Editing a minibinder against flavin reductase

The target is flavin reductase from Actinomycetes.

Target sequence: MSRGSVRDAVRITECDASAGPDFRRAMSRFASGVVLVTARDGEDLVGMTCQSFTSLSLKPPLVTFAAGRGSTSFPRLCDAGEVCISVLSREQDWLSSQFAVSGGDKWRSVGWSPGRNGAPRVSDAVMWCEGRIEIVHEVGDHLLAIVAVSSLATADGPVSPLIFHDGRYTGLHHAAG

Starting binder: MSEALRRARRKFLRRRERDERGRRIVVLTTIEPASFREALAVARQVAREEGVSPSRISIYKLENPRDFKIVIRL

All structures and binding outcomes here are computed predictions, not measurements.

The first variant carries R37V and S58N, and computed binding falls far below that of the starting design. In the binder's second helix, Val37 rests on target Pro75 as arginine did, and in its third strand, Asn58 keeps serine's hydrogen bond to target His137. However, binder Arg44 and Ser55 lose their hydrogen bonds to the target backbone at Arg69 and Gly140, respectively, so the cost may be indirect.

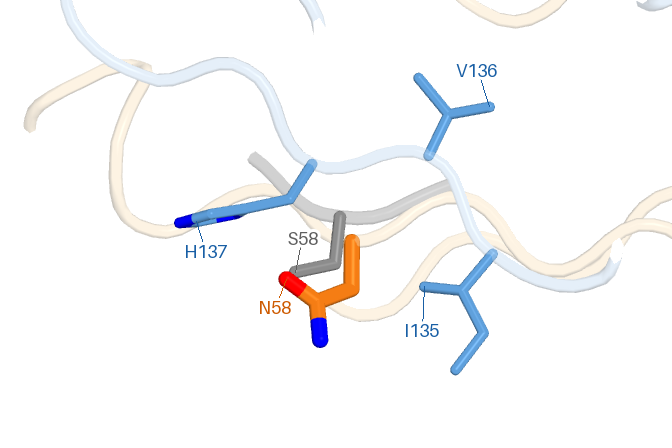
S58N near target Ile135, Val136 and His137, with the old side chain gray, the new one orange and target residues blue. In every panel, a dashed line is a polar contact in that particular model; only those that persist from model to model count as bonds in the text.

With S55D and E63D, both in loops, the modelled interaction gets weaker. Asp55 keeps the hydrogen bond to target Gly140 and adds contact with neighboring Val139, while residue 63 only grazes target Arg132 in either form. The contacts show no obvious loss, though a new negative charge near target Glu138 may be unwelcome.

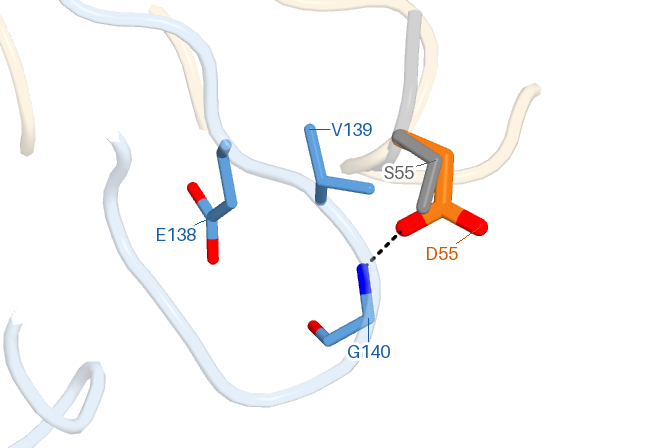
S55D beside target Glu138, Val139 and Gly140.

The pair R48A and L62G is favored by the calculation and becomes the incumbent. Position 48, in the second helix, has no lasting target contact before or after. Loop residue 62 hydrogen bonds to target Arg132 through its own backbone, so the bond survives removal of the side chain. Glycine may let the loop settle more easily, but neither edit can be credited alone.

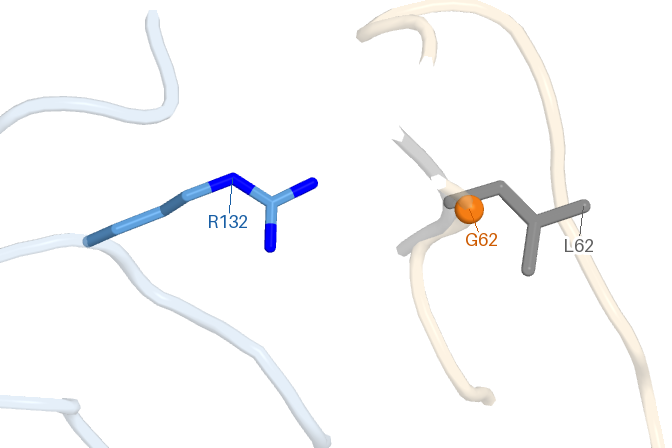
L62G beside target Arg132.

Adding R14Q and R37N leaves computed binding about level, and neither is kept. Position 14, in the first strand, does not engage the target with either side chain. Asn37 sits against target Pro75 just as Arg37 did, which suggests that this contact does not need a long, charged residue.

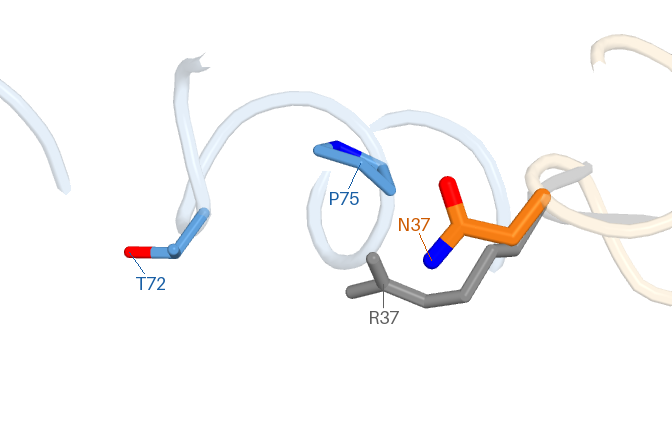
R37N near target Thr72 and Pro75.

R37Y with S55V is far inferior by the score. In the incumbent, Arg37 touches target Pro75 and Ser55 hydrogen bonds to target Gly140. The variant cannot be placed reliably on the target, so its contacts are unknown. Valine lacks serine's hydroxyl and tyrosine brings a bulky ring, and either could be responsible.

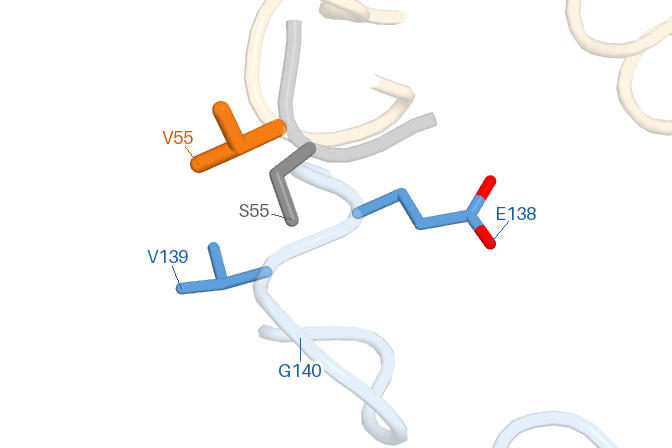
S55V with target Glu138, Val139 and Gly140.

Next come R14E and K61R, and computed binding goes down. Position 14 still makes no stable contact. Lys61, in the third strand, hydrogen bonds to the backbone of target Cys78. Arginine keeps the backbone pairing with target Glu134, but trades the Cys78 bond for one to target Ile133 and approaches target Arg132, where the two positive charges probably repel.

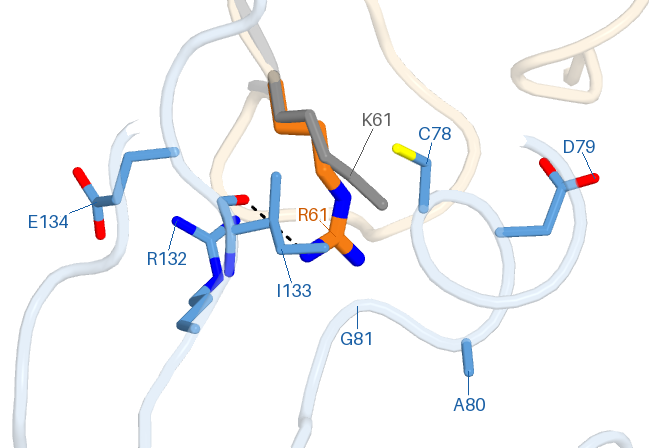
K61R among target Cys78 to Gly81 and Arg132 to Glu134.

F36L and L40M, both in the second helix, make the modelled interaction much weaker. Phe36 normally nestles against target Phe74, Pro75, Cys78 and Val136, while Leu40 covers target Leu143. The edited binder docks differently, with these positions against a patch around the target's Arg40 and Trp112. Both replacements are hydrophobic, so the original site seems to depend on shape as well.

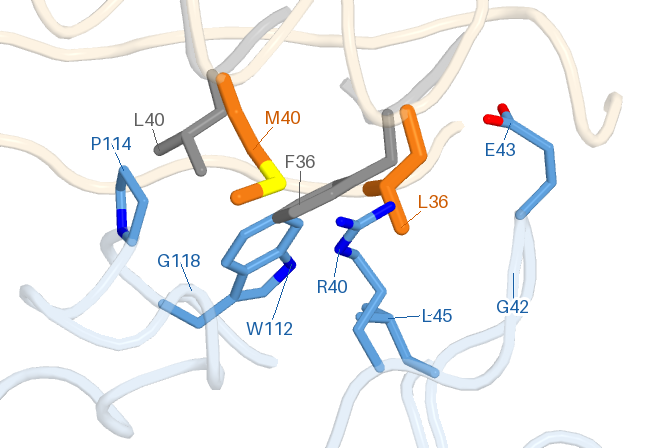
F36L and L40M near target Arg40, Glu43, Leu45, Trp112 and Pro114, with the old binder laid onto the new pose.

A variant with L40D and P54D is disfavored by the calculation. Asp40 gives up leucine's hydrophobic contact with target Leu143. In the loop, Asp54 replaces a proline that lay against target Glu138, and forms a salt bridge with target Arg69. Both new carboxylates end up near Glu138, and that repulsion, together with the lost packing, plausibly outweighs the bridge.

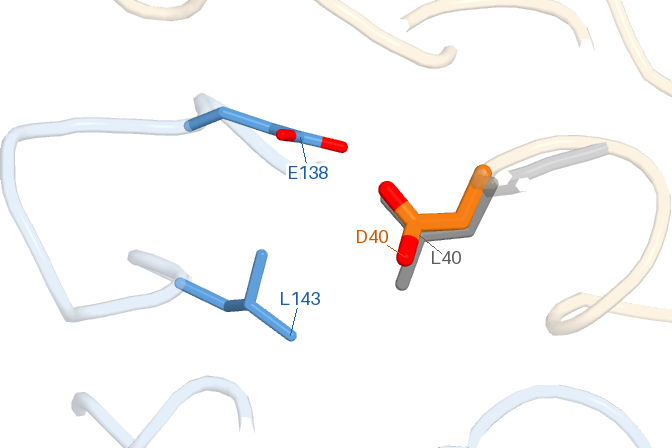
L40D beside target Glu138 and Leu143.

Combining R44Q with K61R also lowers computed binding. In the second helix, Gln44 removes a positive charge near target Arg69, but reduces the salt bridge with target Glu138 to a hydrogen bond. Arg61 again loses the bond to target Cys78 and sits near target Arg132. The recurrence points toward a preference for lysine, though K61R has a companion edit both times.

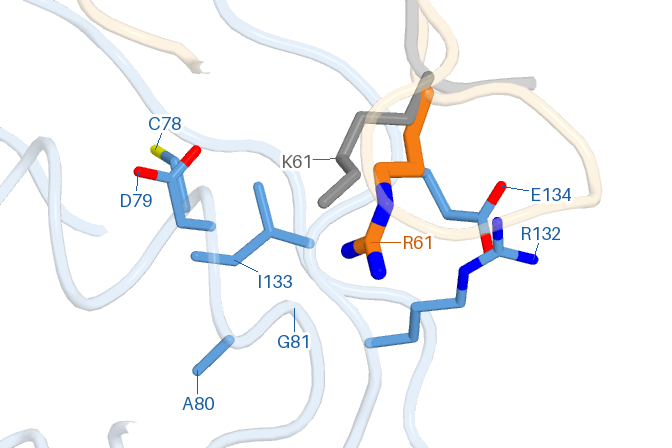
K61R with target Cys78, Gly81, Arg132 and Glu134.

R37N and F68A together are superior by the score, and they join R48A and L62G in the incumbent. Asn37 stays on target Pro75. Phe68, in the fourth strand, only brushed target Asp79, and alanine has no persistent contact. New packing appears elsewhere: binder Phe36, Lys61 and Pro65 reach target Leu143, Ile133 and Asp79, respectively. Since R37N made little difference alongside R14Q, removing the ring may be what lets the binder settle, but F68A is not tested alone.

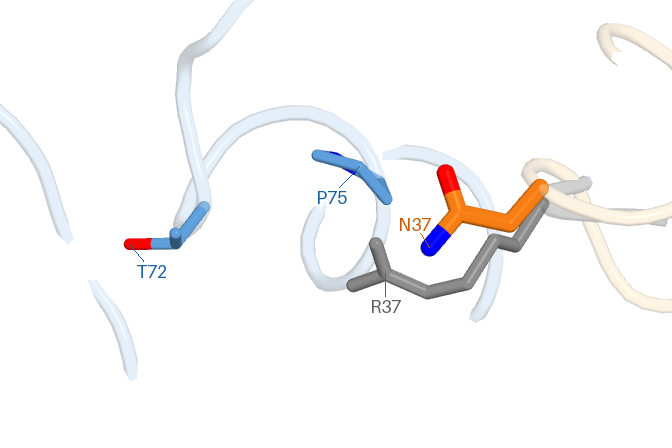
R37N beside target Thr72 and Pro75.

With I57F and P65Q, the modelled interaction weakens. In the third strand, Ile57 pairs backbone to backbone with target Glu138, whereas Phe57 merely leans on it. Loop residue Gln65 keeps proline's contacts with target Ala80 and Gly81 but not Asp79. Binder Ser55 also loses its hydrogen bond, and Lys61 some packing. A beta-branched residue at 57 may hold the strand in better position.

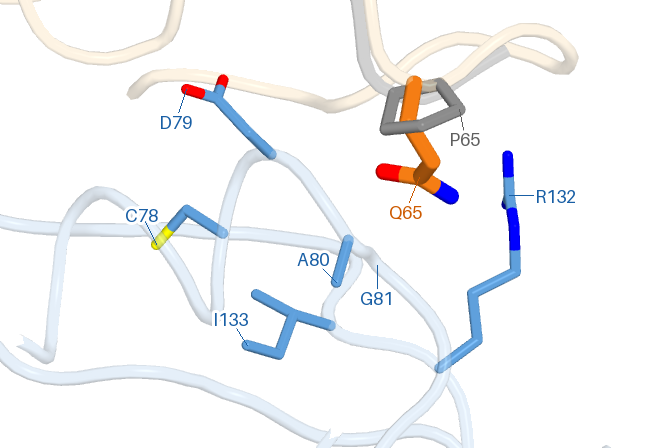
P65Q near target Asp79, Ala80 and Gly81.

I57M plus S58N sends computed binding down. Met57 loses the backbone pairing with target Glu138, and its backbone bonds to target His137 instead. Asn58 keeps its own bond to His137 and adds contact with target Ile135, but binder Ser55 again lets go of target Gly140. Both replacements for Ile57 thus accompany the same local disruption, consistent with isoleucine supporting the strand pairing.

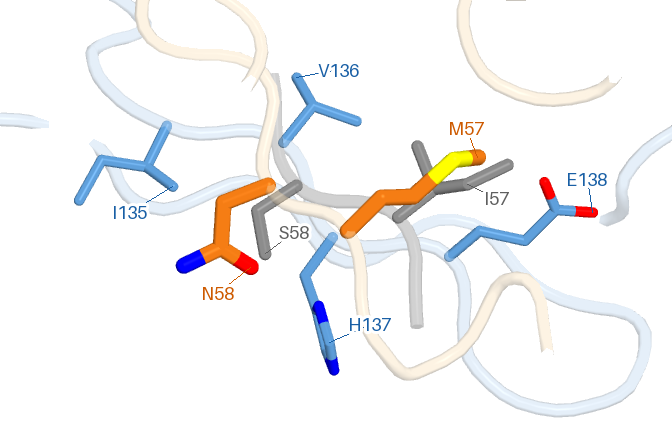
I57M and S58N along target Ile135 to Glu138.

The edits Y60R and R66N are strongly disfavored by the calculation. In the third strand, Arg60 still touches target Ile135, though it probably covers that hydrophobic side chain less well than a tyrosine ring. In the following loop, Asn66 loses arginine's salt bridge with target Asp79 and scarcely reaches it. Binder Lys61 and Pro65 also shed packing. Either edit could account for the drop.

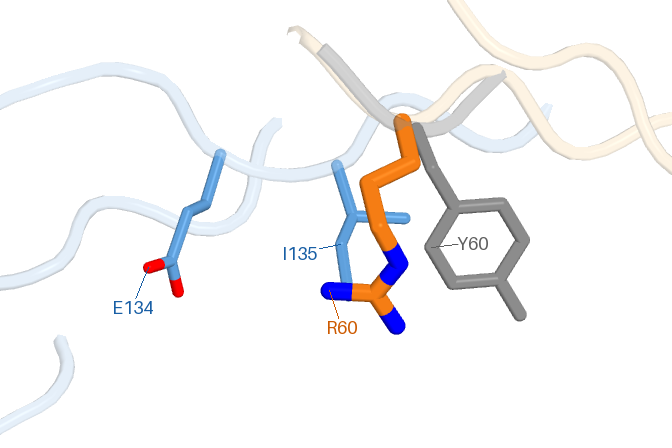
Y60R beside target Glu134 and Ile135.

When S55G is paired with R66M, computed binding drops sharply. Gly55 has no hydroxyl, and the hydrogen bond to target Gly140 disappears. Met66 lies against target Asp79 but cannot form a salt bridge. The loops on both sides of the third strand each lose a polar anchor, which likely explains the size of the effect.

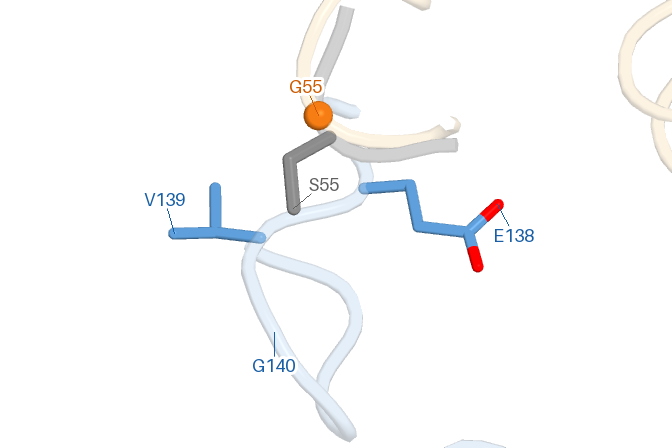
S55G near target Glu138, Val139 and Gly140.

The loop edits S35D and P54V come out far inferior by the score. In the incumbent, Ser35 lightly touches target Asp79 and Pro54 rests on target Glu138. No dependable docking emerges for the variant, so contacts cannot explain the result. Repulsion from Asp79 and the loss of proline's rigidity are both possibilities.

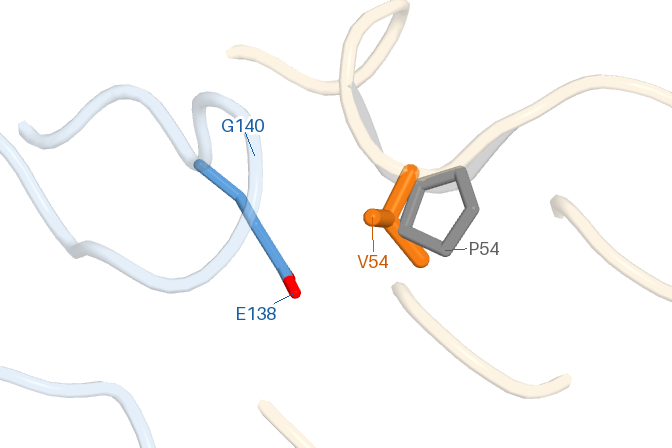
P54V near target Glu138 and Gly140, with the variant laid onto the earlier design's pose.

The best design overall carries R37N, R48A, L62G and F68A. Its computed binding is far above that of the start, and its interface is predicted with confidence.

Final binder: MSEALRRARRKFLRRRERDERGRRIVVLTTIEPASFNEALAVARQVAAEEGVSPSRISIYKGENPRDAKIVIRL

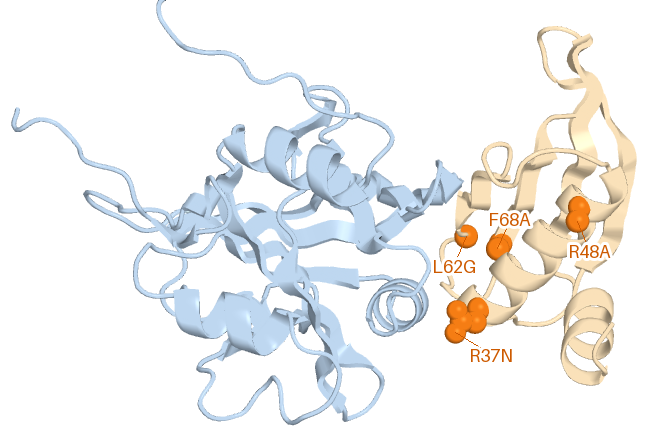
The whole final complex, with the target pale blue, the binder pale orange and side chains that differ from the start as orange spheres.

Against this target, the predictions favor a binder strand whose Ile57, Ile59 and Lys61 pair with the backbone of target Glu138, Val136 and Glu134. Along it, they favor a beta-branched residue at 57, a small polar one at 58, an aromatic ring at 60 over target Ile135, and lysine at 61 reaching target Cys78. The adjacent helix supplies aromatic Phe36 and aliphatic Leu40 for the target's hydrophobic patch around Phe74, Val136 and Leu143. Polar anchors complete the site: binder Arg44 and Arg66 bridge to target Glu138 and Asp79, and binder Ser55 bonds to target Gly140.

Because the edits come in pairs, these individual preferences are inferences. The calculation disfavors variants that put acids near target Glu138 or Asp79, place arginine at 61 beside target Arg132, swap the prolines at 54 or 65, use valine or tyrosine at 37, or remove a polar anchor. The variants it favors keep the central contacts and trim large side chains at the margins.